User: How does this starting antibody Fv sit on its target, a plant-type leucine-rich repeat protein from Selaginella moellendorffii?
Target, possibly a single domain: MRLSSNIITGRIPPELGQLTQVTGLYLDDNAIAGEIPRSLANLTSLQRMNLAQNRLTGKIPVEFLALKRLRYLNVSHNQLTGAIPDGAPLSTMDPENFAGNPGLCGKPLSPCPTKP
Starting design: VH: DVQLQESGPSLVKPSQTLSLTCSVTGDSITSGSWSWIRKFPGNRLEYMGYVFDEGITGYNPSLKSRISITRDTSKNQYYLDLNSVTTEDTATYYCANRRGPYWGQGTLVTVSA VL: DIVLTQSPATLSVTPGNSVSLSCRASQSLFFELHWYQQKSHESPRLLIKAADTRLSGIPSRFSGSGSGTDFTLSINSVETEDFGMYFCQQKFEKLYTFGGGTKLEIK

The predicted pose of the binder on its target:
Amino acid sequence: MRLSSNIITGRIPPELGQLTQVTGLYLDDNAIAGEIPRSLANLTSLQRMNLAQNRLTGKIPVEFLALKRLRYLNVSHNQLTGAIPDGAPLSTMDPENFAGNPGLCGKPLSPCPTKP
Amino acid sequence: DVQLQESGPSLVKPSQTLSLTCSVTGDSITSGSWSWIRKFPGNRLEYMGYVFDEGITGYNPSLKSRISITRDTSKNQYYLDLNSVTTEDTATYYCANRRGPYWGQGTLVTVSA
Amino acid sequence: DIVLTQSPATLSVTPGNSVSLSCRASQSLFFELHWYQQKSHESPRLLIKAADTRLSGIPSRFSGSGSGTDFTLSINSVETEDFGMYFCQQKFEKLYTFGGGTKLEIK
């Protein structure tokens, strides 16, 4: 599913998690807002997810650690916050794919601050 | 408008450390990640590695024991150090914006006694 | 590690004819495959990103296609300025790799 570089607005519908045969999800370069639905972790065949250059907020769902086939996640240039879920596959991903989110920390980015 | 320029010695003796500087203008090196690539005689390109943020790097496994890529944000520069060079390290060395289309002009480094 | 196999190694063409250059990956890249041109004594120049997206300023005679493991760079009506080396590059993993290149030369 490739919908990159369009004028898509609104939120990612949680119902996308029902498309269990999808191997690639590309929603980058849109105006999508809101949080990343945890139901996207139901996409057990997913190898690549690109949500870069949107207006996404909140945390990366910890349930994404269950995506055992995921080789590529890009959430760069959003408004995401919190610790990146600790572990594979996320901890071994390209660190620049998480850049442009001032509130994100943890592998593959620099460690989260333990104290100011 | 982003420009990259390699600088350093053109001749290095075997067993020494090859040290190169990439100077970046038109953008801050803190805005992205930055690569070193080399081209051997015979037109083979090898991706050497990258630096992203403070202390976050990735290195080609064939070079992992010999390579170091660092940056200095106050000078807007990043660096390549390649230890224990041999004549097989003779190549044209390029710095490049890792995610963008921008490359330096390249600098030929010859490793010779 | 991802291996990119470019074929042919050398491609001889008379200007005005069209050619296709092949890049095959050892595993699926989806569309994270990029094409560079390098002329003598120049830096590599990015032509096509993400399999099929031509960069601004690149002539329309260049086009990219393919996905997964098989990718093609097509040059419609080759011009004399097009001779040189062509490389594919994967950006699927955090450590990139290049193909061995195709030399495009005058027949």

Advisor: It covers two patches, with residues numbered sequentially along each chain. Heavy-chain R98 and R99 form salt bridges with target D94 and E96, S33 hydrogen-bonds to E96, and F52 and I56 rest on target P95. Light-chain F30, F31 and F92 lie across target R2, Y26 and R48, while E32 pairs with R48 and D52 with R2. Every structure here, and every gain, loss or lack of change, is a computational estimate rather than a measurement.

User: Does heavy-chain I56F with light-chain F31W raise, lower or preserve predicted binding?

Advisor: Raises it, and this variant becomes the current lead. In light-chain CDR-L1, W31 keeps the contacts with target R2 and Y26 and adds M1 and G24, as suits a broader ring. Neighbouring E32 gains a hydrogen bond to Y26, although light-chain K94 loses its hold on target T92 and D94. Heavy-chain F56 gives up the contact with P95. Tryptophan seems the likelier contributor, but the replacements are not separated.

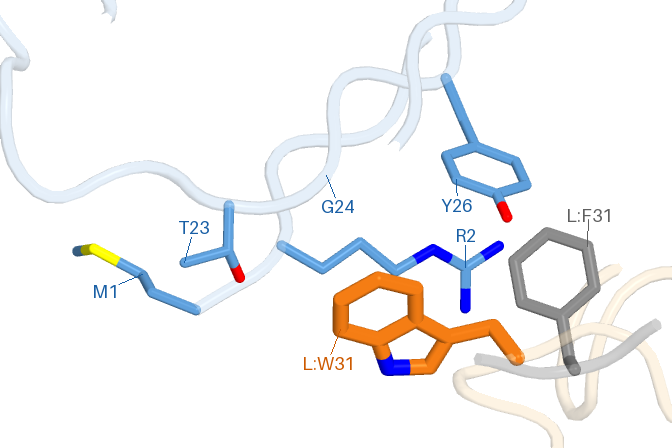
Light-chain F31W near target M1, R2, G24 and Y26, with the old side chain gray, the new one orange and target residues blue. Dashes in these pictures mark polar contacts in a single prediction; the text counts only contacts that most of the models share.

User: Should I expect heavy-chain R99I to leave binding intact or change it?

Advisor: Expect a change, much for the worse. In CDR-H3, R99 bridges target D94 and E96 and hydrogen-bonds to N97, whereas isoleucine only grazes E96. This acidic patch apparently needs arginine's charge and reach.

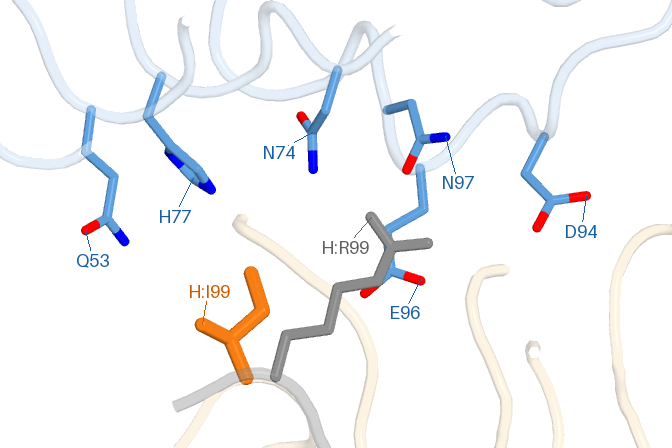
Heavy-chain R99I near target D94, E96 and N97.

User: Describe the predicted binding consequence of heavy-chain R98K/R99L or two.

Advisor: Steep decline. K98 retains a salt bridge to target E96, but L99 loses all of arginine's partners and merely brushes target H77. Heavy-chain S33 also loses its backbone hydrogen bond to E96. Losing R99 could explain the result, so lysine at 98 cannot be judged separately.

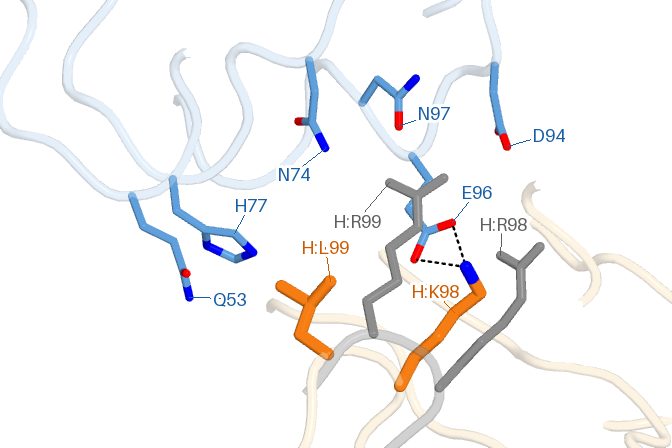
Heavy-chain R98K/R99L near target H77, D94, E96 and N97.

User: Is light-chain F92E/K94T predicted to raise, lower or preserve binding?

Advisor: Lower it greatly, with no reliable docking arrangement emerging. In the current lead's CDR-L3, F92 lies against target R48 and K94 only skims D94. Glutamate might seem a natural partner for R48, but light-chain E32 already fills that role. Losing the ring may be costly, though threonine could share the blame.

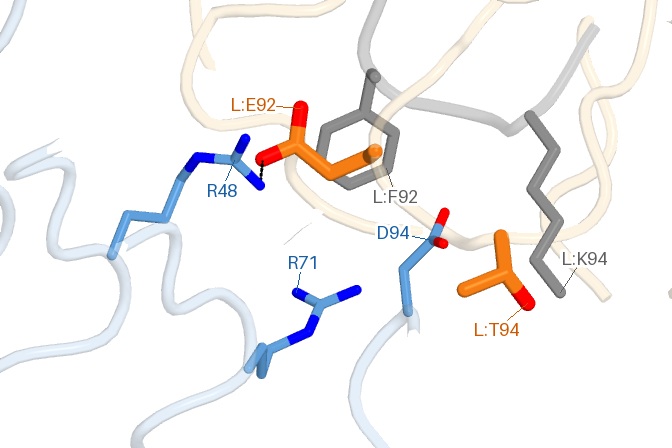
Light-chain F92E/K94T near target R48 and D94.

User: Should I expect light-chain F30E/A50W to alter binding?

Advisor: Yes, the prediction is far worse. E30 trades packing on target Q47 and R48 for a salt bridge to R48. In CDR-L2, W50 keeps the backbone hydrogen bond to target R2 but packs against R2, S4 and D28 instead of Y26. Light-chain E32 loses its hydrogen bond and packing with Y26. The new salt bridge seemingly cannot offset the disturbance around that tyrosine.

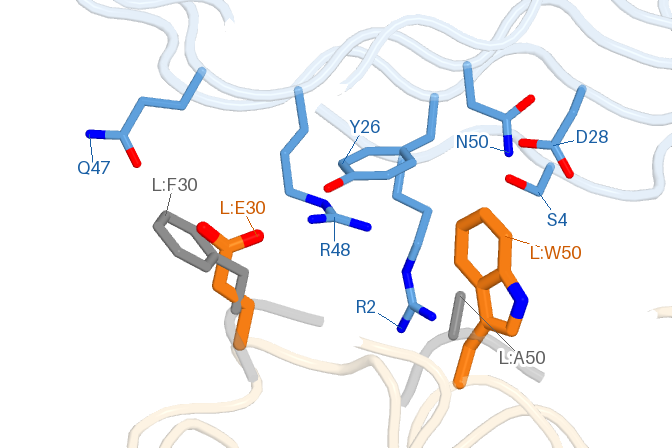
Light-chain F30E/A50W near target R2, S4, Y26, D28, Q47 and R48.

User: In brief, what is the computed consequence of heavy-chain S33N/E54Y?

Advisor: A large decline, and the complex cannot be placed with confidence. S33 in CDR-H1 holds target E96 through both backbone and side chain, while E54 has no lasting target contact. Asparagine may be too large for that close fit, but an effect of tyrosine cannot be excluded.

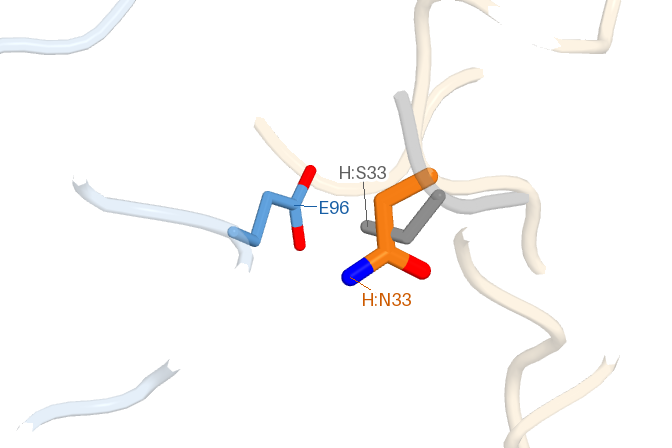
Heavy-chain S33N near target E96, overlaid on the earlier design's pose.

User: Does heavy-chain S31H with light-chain A50F raise, lower or preserve modelled binding?

Advisor: Lowers it sharply, leaving the binding geometry uncertain. Heavy-chain S31 normally makes a backbone hydrogen bond to target H77, and light-chain A50 makes one to R2 while touching Y26. Both variants with a ring at 50 fare badly, which suggests crowding, but each carries another replacement.

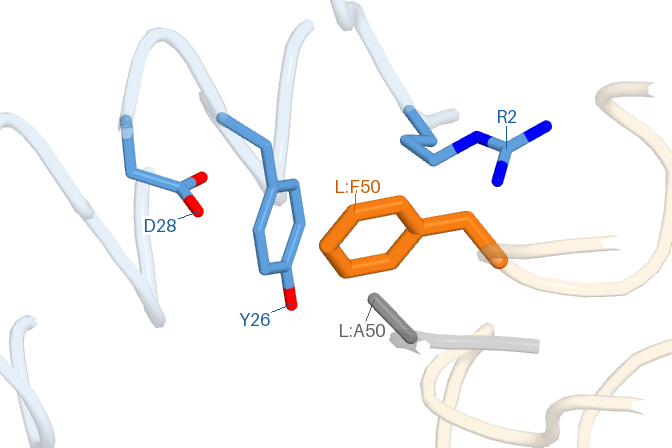
Light-chain A50F near target R2, Y26 and D28.

User: Would you expect light-chain F30Y/W31F to leave binding intact?

Advisor: No, I would expect it to weaken. Y30 spreads over target R2, G24, Y26 and R48, with hydrogen bonds to T23 and the backbones of M1 and G24. F31 keeps only R2, giving up M1, G24 and Y26. Tyrosine appears to take over tryptophan's ground without making up for its loss.

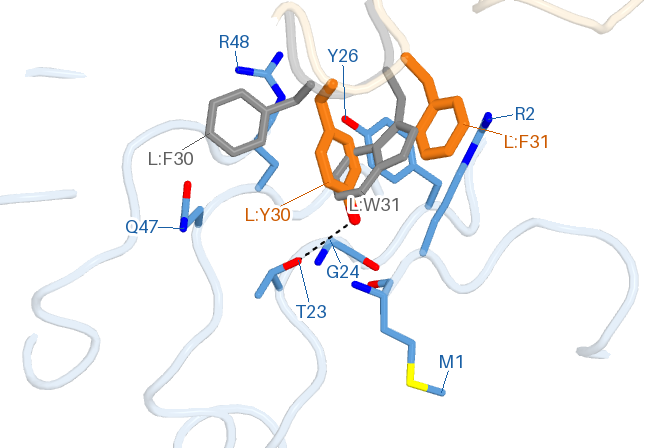
Light-chain F30Y/W31F near target M1, R2, T23, G24, Y26 and R48.

User: Sum up the predicted effect of heavy-chain F52L with light-chain F30L.

Advisor: Severe decline, with no dependable model of the complex. In the current lead, heavy-chain F52 covers target P95, E96 and A99, and light-chain F30 covers Q47 and R48. Leucine is hydrophobic but lacks a flat face to lay against proline or arginine, which may matter at either site.

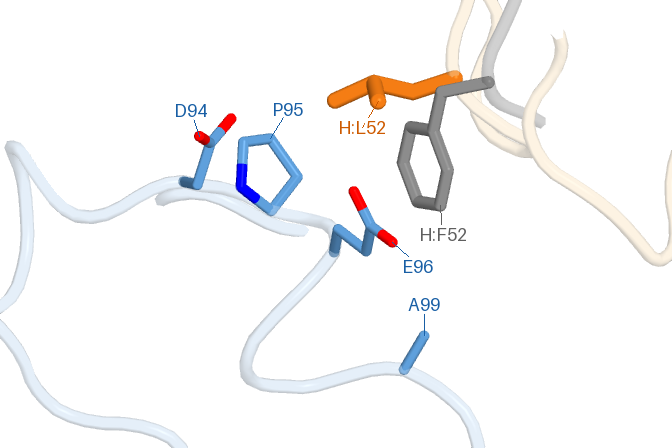
Heavy-chain F52L near target P95, E96 and A99.

User: Does heavy-chain F52Y/F56Y raise, lower or preserve predicted binding?

Advisor: Raises it, so both CDR-H2 tyrosines join the current lead. Y52 stays on target P95 and E96 while letting go of A99. Y56 packs against D94 and P95, where F56 has no stable contact. Tyrosine plausibly suits a proline flanked by acids, offering a ring with a polar edge.

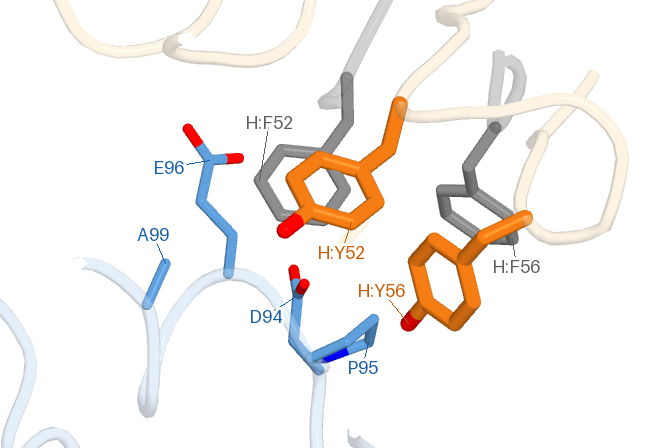
Heavy-chain F52Y/F56Y near target D94, P95, E96 and A99.

User: Should I expect heavy-chain R99H with light-chain F30W to change binding?

Advisor: Yes, expect a large change for the worse. H99 hydrogen-bonds to and packs on target E96, but both salt bridges and the bond to N97 disappear. W30 touches the same residues as F30 in the current lead: target T23, G24, Y26, Q47 and R48. The likelier cause is histidine, which is shorter than arginine and mostly uncharged.

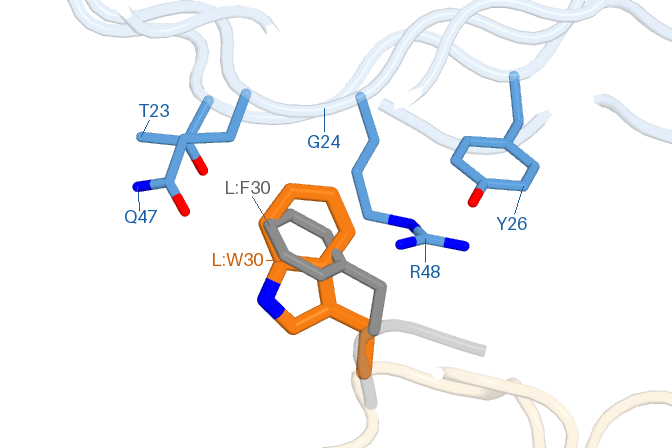
Light-chain F30W near target T23, G24, Y26, Q47 and R48.

User: What is the predicted consequence of heavy-chain Y52F?

Advisor: Decline. Either ring rests on target P95 and E96, but with phenylalanine, heavy-chain Y56 loses its contact with D94. This lone replacement shows that the predictions favor the hydroxyl at 52. It may help position Y56, though the contacts reveal no hydrogen bond from it to the target.

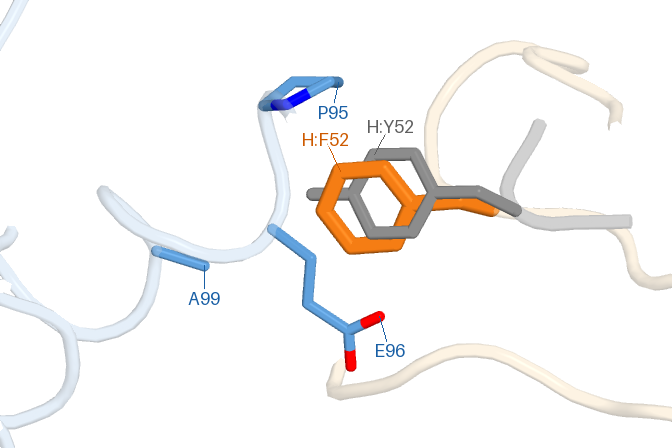
Heavy-chain Y52F near target P95, E96 and A99.

User: Does light-chain A50Q raise, lower or preserve computed binding?

Advisor: Raises it, and Q50 enters the current lead. The backbone hydrogen bond to target R2 remains and the amide adds one to D28, although light-chain F30 slips off Y26. A slender, flexible polar side chain seems able to satisfy D28 without the crowding that rings may cause here.

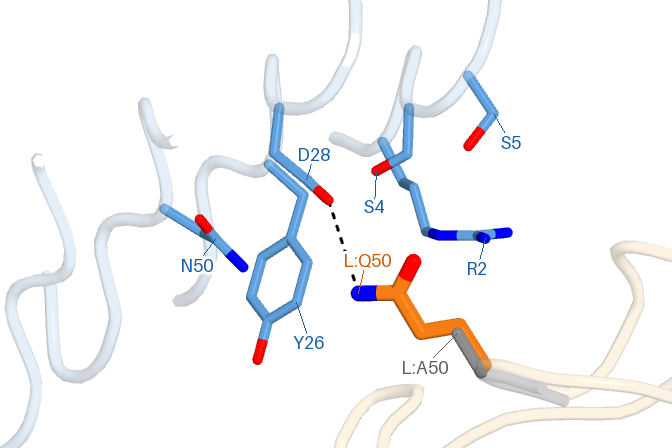
Light-chain A50Q near target R2, Y26 and D28.

User: Should I expect heavy-chain S33K with light-chain W31Y to leave binding intact or change it?

Advisor: Expect it to change greatly for the worse, with no trustworthy placement on the target. Lysine complements target E96 in charge but may be too long for the spot where serine makes its hydrogen bonds. Tyrosine offers less surface than tryptophan to target R2 and Y26. Either could be responsible.

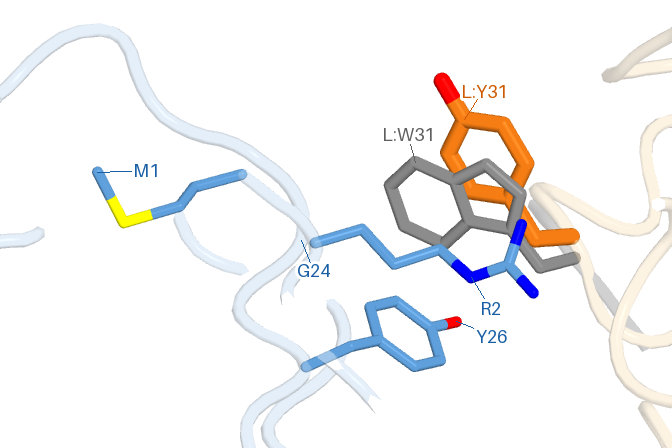
Light-chain W31Y near target M1, R2, G24 and Y26.

User: Briefly, what is the predicted consequence of heavy-chain Y52D with light-chain D52E?

Advisor: A major decline, and no binding mode is convincing. Aspartate removes the heavy-chain ring from target P95 and would bring negative charge near D94 and E96, probably causing repulsion. Light-chain glutamate keeps its charge but lengthens the side chain that pairs with target R2, and its own effect is unresolved.

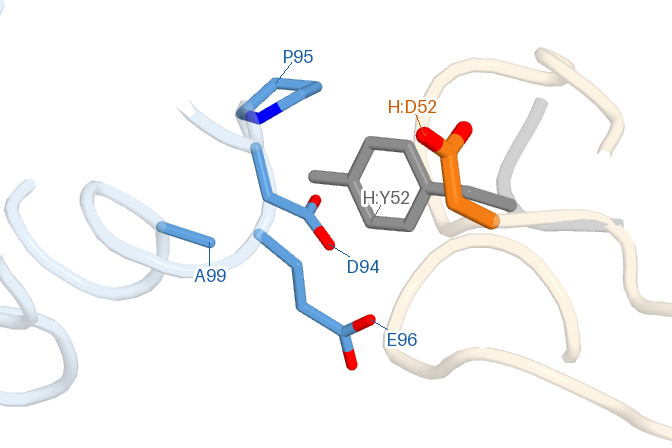
Heavy-chain Y52D near target D94, P95 and E96, overlaid on the earlier design's pose.

User: Which design comes out best overall?

Advisor: The one carrying heavy-chain F52Y/I56Y and light-chain F31W/A50Q. It is predicted to bind far better than the start, with a confidently modelled interface.
Final design: VH: DVQLQESGPSLVKPSQTLSLTCSVTGDSITSGSWSWIRKFPGNRLEYMGYVYDEGYTGYNPSLKSRISITRDTSKNQYYLDLNSVTTEDTATYYCANRRGPYWGQGTLVTVSA VL: DIVLTQSPATLSVTPGNSVSLSCRASQSLFWELHWYQQKSHESPRLLIKQADTRLSGIPSRFSGSGSGTDFTLSINSVETEDFGMYFCQQKFEKLYTFGGGTKLEIK

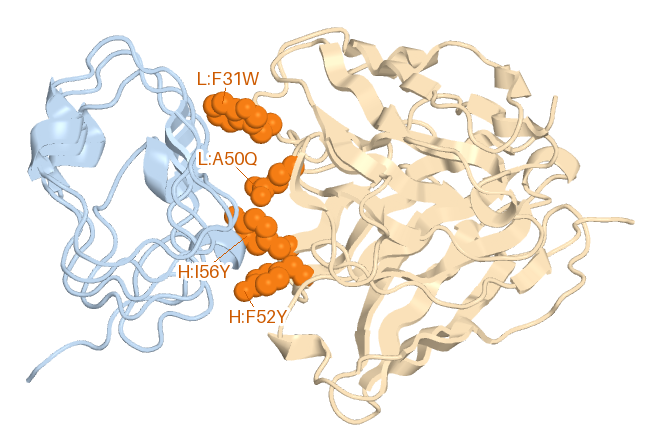
The whole final complex, with the target pale blue, the binder pale orange and side chains that differ from the start as orange spheres.

User: What does this target want from a binder?

Advisor: Around target D94, P95, E96 and N97, the predictions favor heavy-chain arginines at 98 and especially 99, a small hydrogen-bonding serine at 33, and tyrosines at 52 and 56 against the proline.

Across target R2, Y26 and R48, they favor light-chain aromatics, with tryptophan at 31 and phenylalanine at 30 and 92. Polar partners complete that patch: light-chain E32 for Y26 and R48, D52 and T53 for R2, and Q50 for D28.

The clearest things to avoid are replacing heavy-chain R99 and removing the hydroxyl of heavy-chain Y52. With less certainty, since these come from paired replacements, the predictions also disfavor enlarging heavy-chain S33, shrinking light-chain W31, putting a ring at light-chain 50, and trading interface aromatics for leucine or acidic residues.